A protein surface that mixes oily and polar side chains poses two problems at once: a binder must cover the hydrocarbon, yet compensate any polar group it cuts off from water. Such a surface, mostly helical, is the site here, on a bacterial tyrosine-type recombinase/integrase.

Target sequence: MTRLAPHVSAFLRETLAHQRGASQHTCDSYASSFQLLFEFAAKRLNVSPSSLALEQLDAGMISAFLEYLEDERQNSPETRNVRLAAIRSFFHFLEYREPIALEQIRRVLGIPYKKTDSRLVPYLLEKEVRALLDAPDPTTREGIRDRAMLHLAICGGLRVSELTGLQMTDVALLSMSIRVHGKGRRERALPLWKVTANALRAWIAVRGTARVPELFVNARGDAMSRWGFAYVLKHHVEAASQKCPSLLQKRVSPHVLRHYVPFLTMSCNSTKGLVFRVNM

Starting binder, a helical miniprotein of 68 residues: MRKRLLIYLLSFLKALADEEYRAELERYVERLQRNPERASERELDRAYEALRRGNPDAARAYRRVRRA

Predicted complex (target, then binder):
Amino acid sequence: MTRLAPHVSAFLRETLAHQRGASQHTCDSYASSFQLLFEFAAKRLNVSPSSLALEQLDAGMISAFLEYLEDERQNSPETRNVRLAAIRSFFHFLEYREPIALEQIRRVLGIPYKKTDSRLVPYLLEKEVRALLDAPDPTTREGIRDRAMLHLAICGGLRVSELTGLQMTDVALLSMSIRVHGKGRRERALPLWKVTANALRAWIAVRGTARVPELFVNARGDAMSRWGFAYVLKHHVEAASQKCPSLLQKRVSPHVLRHYVPFLTMSCNSTKGLVFRVNM
Amino acid sequence: MRKRLLIYLLSFLKALADEEYRAELERYVERLQRNPERASERELDRAYEALRRGNPDAARAYRRVRRA
């Protein structure tokens, strides 16, 4: 029986070592997905989580888990697909490392995503995310602002209402964190990756003194609205589509930005990509 | 930077810990995640010991990364 902990550790190490810009939201989403899976599998097998083996996470177990998410936890098909995407990333990592499990891996990777009722939910590729993050003009105040907003939306996983509600006093760059005011008066500290903190630092340096406490302001000096951010996003999607035409075919909205999941490969030089979603 | 990696590793490996130790481990990991660059070695050791009690294999995997 193959122990899970060494494989989970290696998967995480490879992911972070090769993708330094991996979103904190994506990492939290993966941790949540695996916690739910391992709890479900242990309960279904009537064993402790510490005794779970890789061989027990077969296609039957994964399929039952996905049904559990929808039936018992009332997850949307979109959330189910995000959980499946995390599982597929792990099994893709194993594909070149566990040849004895190759048949199991192929069957797990064959589990289809669920179709949504009204549309295909777009997944942004790492290439598309990079094109979008690079689209704002770094020589203008507005471009520096927009890059910081996009970094927080994509890499920090903030809702648009959380992003536009951030205040200058919420930012603690020395601690590499921001305070996010969530639903129901709840607050959370969001740790920042270096690239996100650098984008914020650049914006704060050129933001100057504004008449409002909100971190992000429009050209008139008022707090950025949700509509203002949506307009900004549409503009940069169009610009980024010159390098990534597939962005025009996707209906990229602020909601979609939170569904980005970093591309995971066996090598940082690989051009092979996996379509991932950022968990909501 | 290195402490941030260790804290993320703990957040993944806690899911493989037996339930009686997971609540304690989750509390330690949550505290560590609030200020990862200022996490003390003592705080990391407490999380490690909870992990070791809940899953010795996971603790060994964590130690391998921490020592590297």

All structures and effects on binding described here come from a prediction model, and none from laboratory measurement. Each variant is compared with the parent sequence, the best design up to that point.

## Variant 1: L9→R

The binder's L9, in its first helix, rests against target S9 and L12. With arginine there, the design comes out behind in the prediction. No reliable bound arrangement emerges, perhaps because a long, positive side chain sits poorly beside the target's L12 and R13.

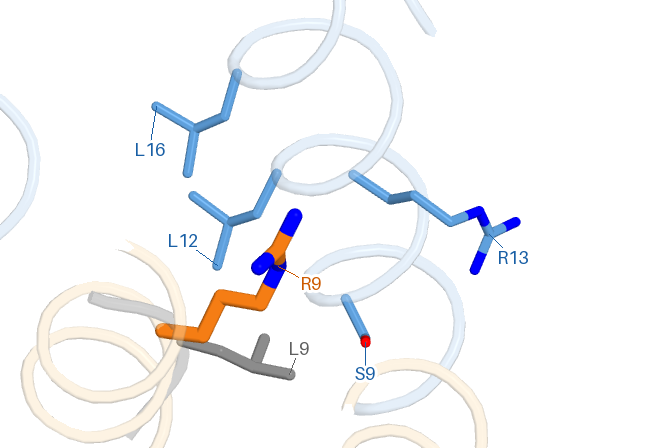
L9→R near target S9, L12 and R13, with the old side chain gray, the new one orange and target residues blue. These views use one predicted model apiece and draw its polar contacts as dashes; only those that persist from model to model count as bonds in the text.

## Variant 2: A15→G

Farther along that helix, A15 lies against target Q35 and F38. Computed binding goes up when it becomes glycine, and the mutation is kept. G15 only grazes Q35, F38 and P49, while binder F12 gains contact with target F11. Removing the methyl group may let the helix settle more closely.

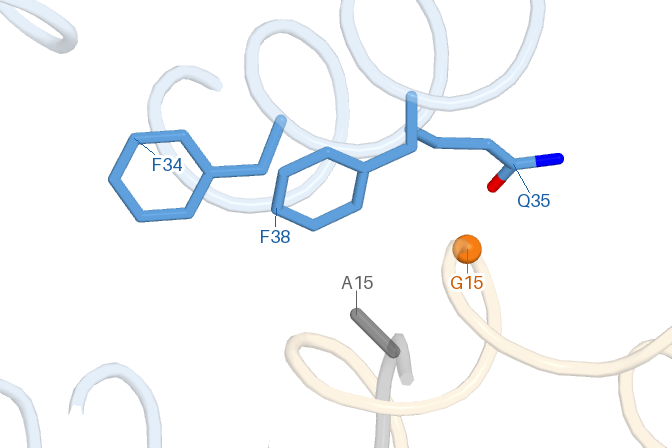
A15→G beside target F34, Q35 and F38.

## Variant 3: S11→R

Binder S11 scarcely reaches target A31. The arginine variant is expected to be a stronger binder and becomes the parent sequence. R11 lies along target A31 and D28, forming a salt bridge with the latter, and binder Y8 gains a hydrogen bond to the same aspartate. Reach and complementary charge probably account for the gain.

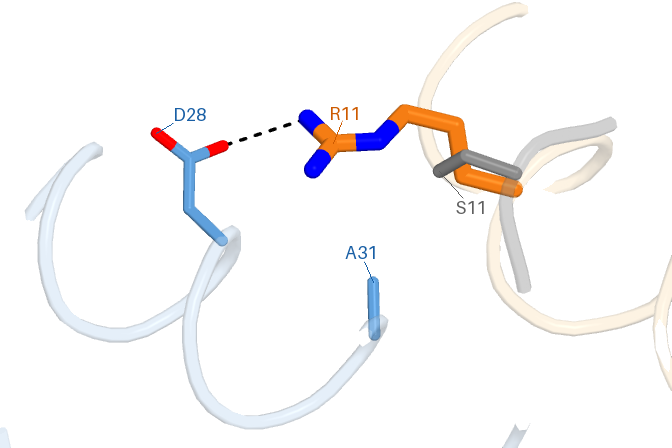
S11→R with target D28 and A31.

## Variant 4: L13→E

The binder's L13 covers target A5 and V8. Glutamate in its place is expected to reduce affinity sharply. The model finds no convincing complex, plausibly because these nonpolar residues offer a carboxylate nothing in exchange for the water it sheds.

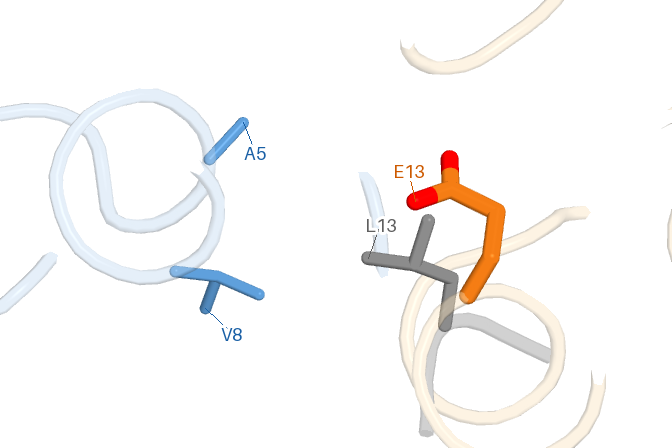
L13→E facing target A5 and V8.

## Variant 5: L9→Q/R63→E

Binder L9 touches target S9 and L12, whereas R63, in the fourth helix, has no lasting target contact. The double mutant scores below the parent sequence in the prediction. Q9 keeps the leucine's contacts and hydrogen-bonds to the side chain and backbone of target S9; E63 stays clear of the interface. Elsewhere, the bond from binder Y8 to target D28 disappears, along with some packing. This variant cannot assign the loss to either mutation.

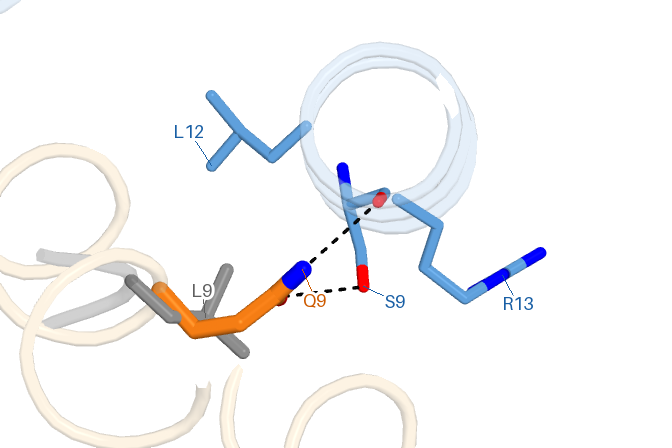
L9→Q near target S9, L12 and R13.

## Variant 6: Y8→F

Binder Y8 leans on target L12 and C27 and hydrogen-bonds to D28. Computed binding goes down steeply with phenylalanine. The ring retains its packing and adds target L16, but cannot form the hydrogen bond, and binder L5 and L16 lose contacts. The hydroxyl may suit this polar border, though that single bond need not explain the whole drop.

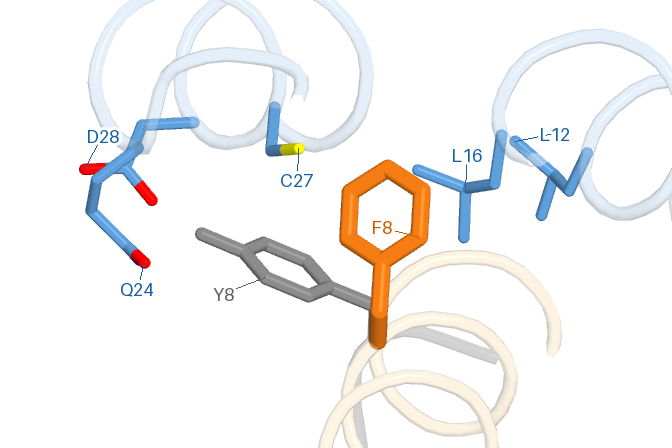
Y8→F among target L12, L16, C27 and D28.

## Variant 7: F12→V

The binder's F12 spreads across target V8, F11, L12, L16, Y30, A31 and F34. Valine leaves predicted binding about level, so the parent sequence stands. V12 touches only L12, A31 and F34, suggesting that a small nonpolar group covers what matters. The bond between binder Y8 and target D28 also vanishes, so it is apparently dispensable in this setting.

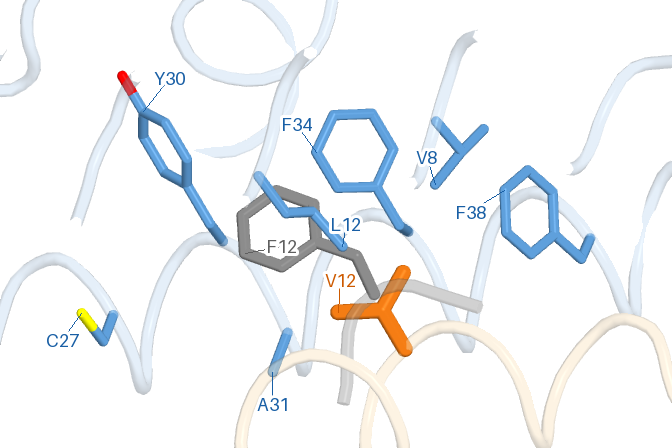
F12→V with target V8, L12, Y30, A31 and F34.

## Variant 8: L9→Q/F12→V

Two earlier mutations now meet, replacing the binder leucine on target S9 and L12 and the phenylalanine in the neighboring hydrophobic patch. The pair comes out ahead in the prediction, and both are carried forward. Q9 again hydrogen-bonds to target S9, while V12 rests on L12, A31 and F34.

Since valine alone is neutral, glutamine appears to supply the gain in this background, probably by pairing a neutral amide with the serine. The setback in variant 5 could reflect either R63→E or a poorer fit of Q9 alongside F12.

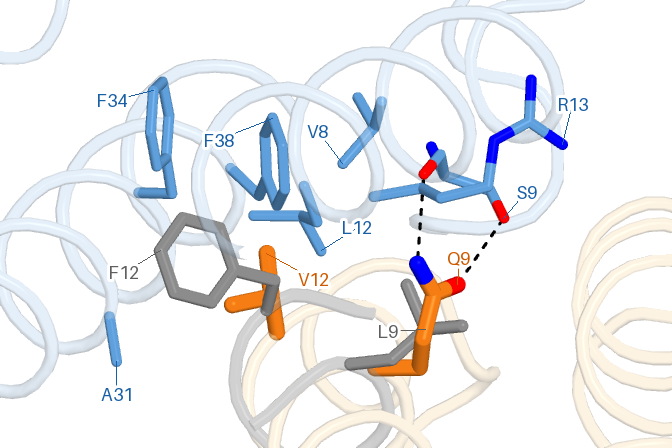
L9→Q/F12→V with target S9, L12, A31 and F34.

## Variant 9: Y28→R

Y28, in the binder's second helix, makes no persistent contact with the target. The arginine variant is expected to be a much weaker binder. R28 makes none either, yet binder Q9 loses its hold on target S9. An effect on the binder's own fold is possible, but the contacts do not establish a cause.

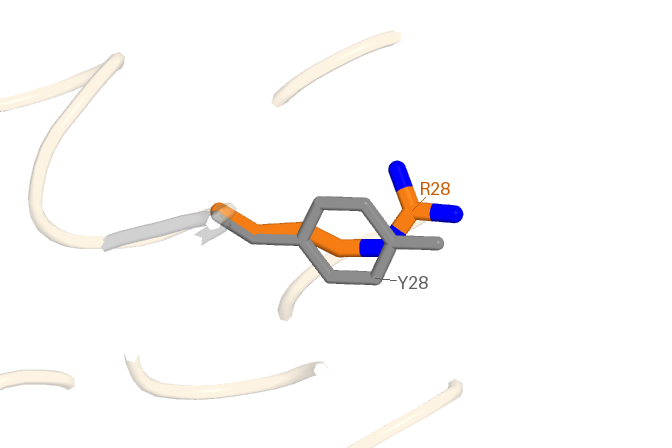
Y28→R, with no target residue close enough to draw.

## Variant 10: R31→A

Binder R31 belongs to the same helix and also lies away from the target. Computed binding is essentially unchanged by alanine, which is not adopted. The new residue likewise touches nothing on the target, so the arginine seems to contribute little.

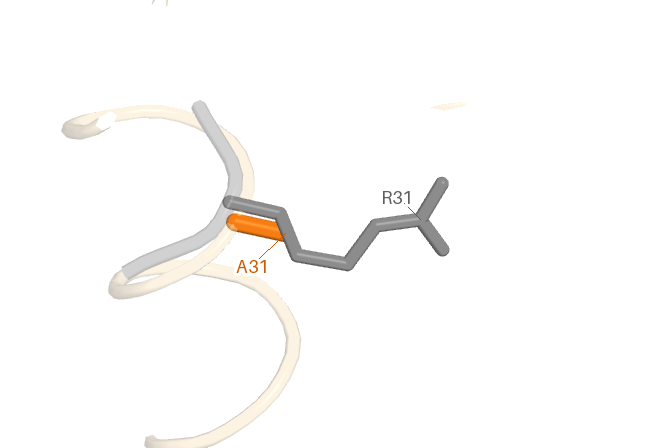
R31→A, with no target residue nearby to show.

## Variant 11: D18→Y

From the loop after the binder's first helix, D18 hydrogen-bonds to target S48 and to both the side chain and backbone of S50. Tyrosine scores far below it in the prediction. Y18 merely rests on S50, and binder Q9 loses contact with target S9. The large ring may fit this loop poorly and disturb the helix before it.

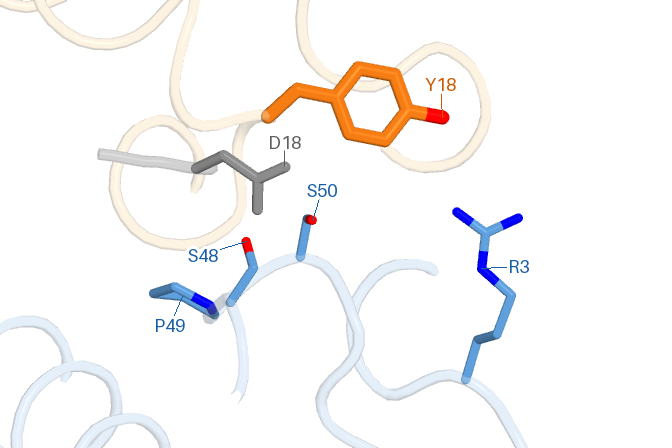
D18→Y beside target S48, P49 and S50.

## Variant 12: V12→Q

Binder V12 sits on target L12, A31 and F34. Glutamine is expected to reduce affinity greatly, and no dependable binding geometry is found. A patch that accepts both phenylalanine and valine probably tolerates a change in size more readily than a buried amide.

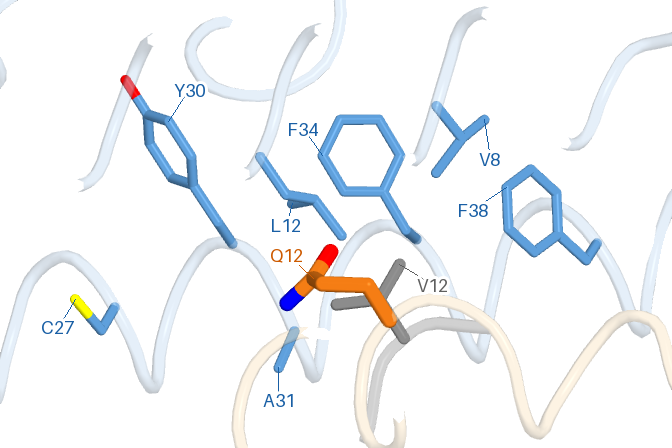
V12→Q laid onto the earlier design's pose, near target L12, A31 and F34.

## Variant 13: L16→F

The binder's L16 nestles among target L4, A5 and F38, and its backbone hydrogen-bonds to that of S50. The phenylalanine variant comes out far behind in the prediction. The model cannot place it with confidence; although still hydrophobic, the rigid ring is probably too large for this recess.

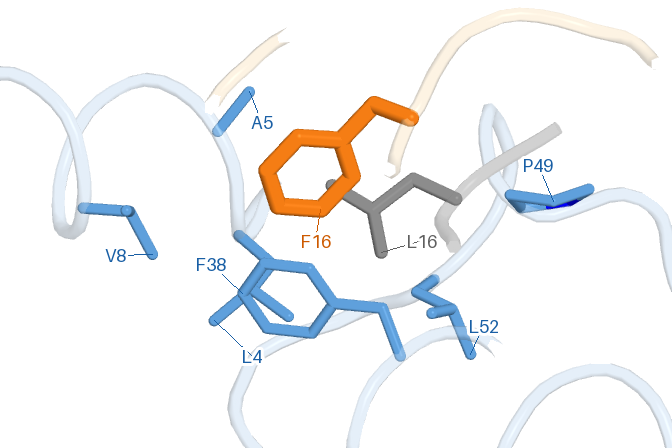
L16→F among target L4, A5, V8 and F38.

## Variant 14: D18→H

Histidine now replaces the binder aspartate that bonds to target S48 and S50. The variant scores about even with the parent sequence in the prediction and is not retained. H18 only brushes the serines, and the binder shifts: Q9 leaves target S9, while M1, L13 and L16 gain contacts with target R20, L12 and V8, respectively. This repacking may offset the lost hydrogen bonds.

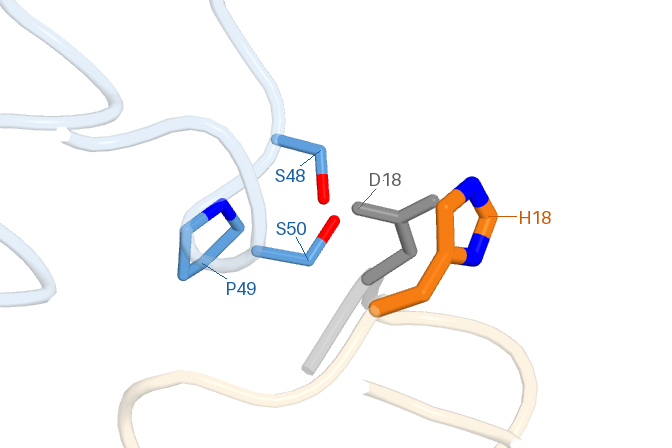
D18→H near target S48, P49 and S50.

## Variant 15: L13→I/R22→I

Binder L13 covers target A5 and V8, and R22, in the second helix, just reaches E39 and P49. With isoleucine at both, computed binding goes down markedly. No credible complex results. Branching near the backbone could spoil the fit at position 13, or losing the charge at 22 could matter; the two effects cannot be separated.

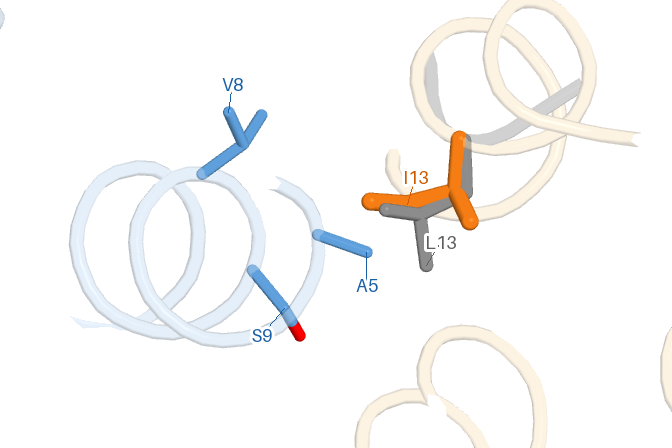
L13→I beside target A5, V8 and S9.

## Variant 16: D18→E

This mutation lengthens the binder's link to target S48 and S50 by one methylene. The result is expected to be a far weaker binder. E18 still hydrogen-bonds to both serines and adds packing on S50, losing only the bond to its backbone. Since histidine gives up more bonds at no net cost, the contacts alone do not explain the drop.

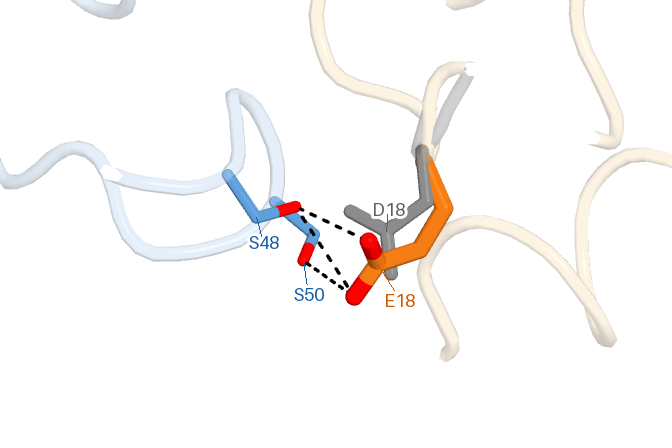
D18→E at target S48 and S50, with the old binder laid onto the new pose.

## Variant 17: R11→Y

Binder R11 lies against target D28 and forms a salt bridge with it. Tyrosine comes out a long way behind in the prediction. Y11 touches A31 but leaves the aspartate, supporting the inference that positive charge matters here more than bulk.

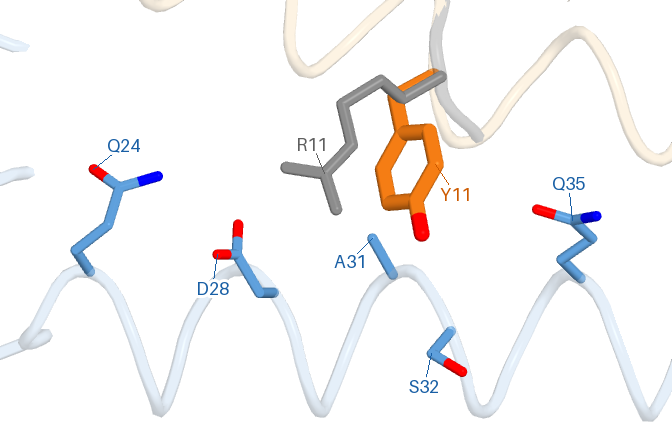
R11→Y near target D28, A31 and Q35.

## What the target asks of a binder

The best design overall is variant 8, carrying L9→Q/S11→R/F12→V/A15→G. It has a confidently modelled interface and is expected to be a much stronger binder than the starting sequence.

Final sequence: MRKRLLIYQLRVLKGLADEEYRAELERYVERLQRNPERASERELDRAYEALRRGNPDAARAYRRVRRA

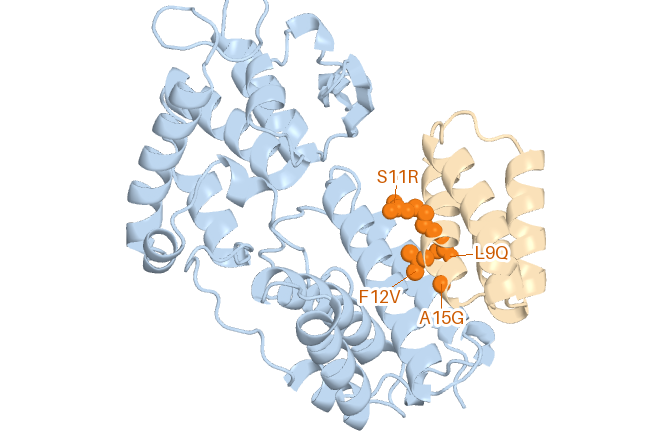
The final complex, with the target pale blue, the binder pale orange and side chains that differ from the start as orange spheres.

The predictions favor an interface carried by the binder's first helix, with a nonpolar center: valine or phenylalanine at 12 against target L12, A31 and F34, leucine at 13 on A5 and V8, and leucine at 16 among L4, A5 and F38. Glycine is preferred to alanine at 15.

Around this center, they favor tyrosine at binder position 8, arginine at 11 for target D28, and glutamine at 9 for target S9 when valine occupies 12. Aspartate at 18 suits target S48 and S50, although histidine does about as well in a shifted pose. Binder K14 also hydrogen-bonds to target Q35, and D57 pairs with target R3, but neither is tested.

The predictions disfavor polar or charged groups in the center, an aromatic ring at 16, arginine at 9, phenylalanine at 8, tyrosine at 11, and tyrosine or glutamate at 18. They also caution against treating every residue outside the interface as free to change, since replacing binder Y28 with arginine carries a large computed cost.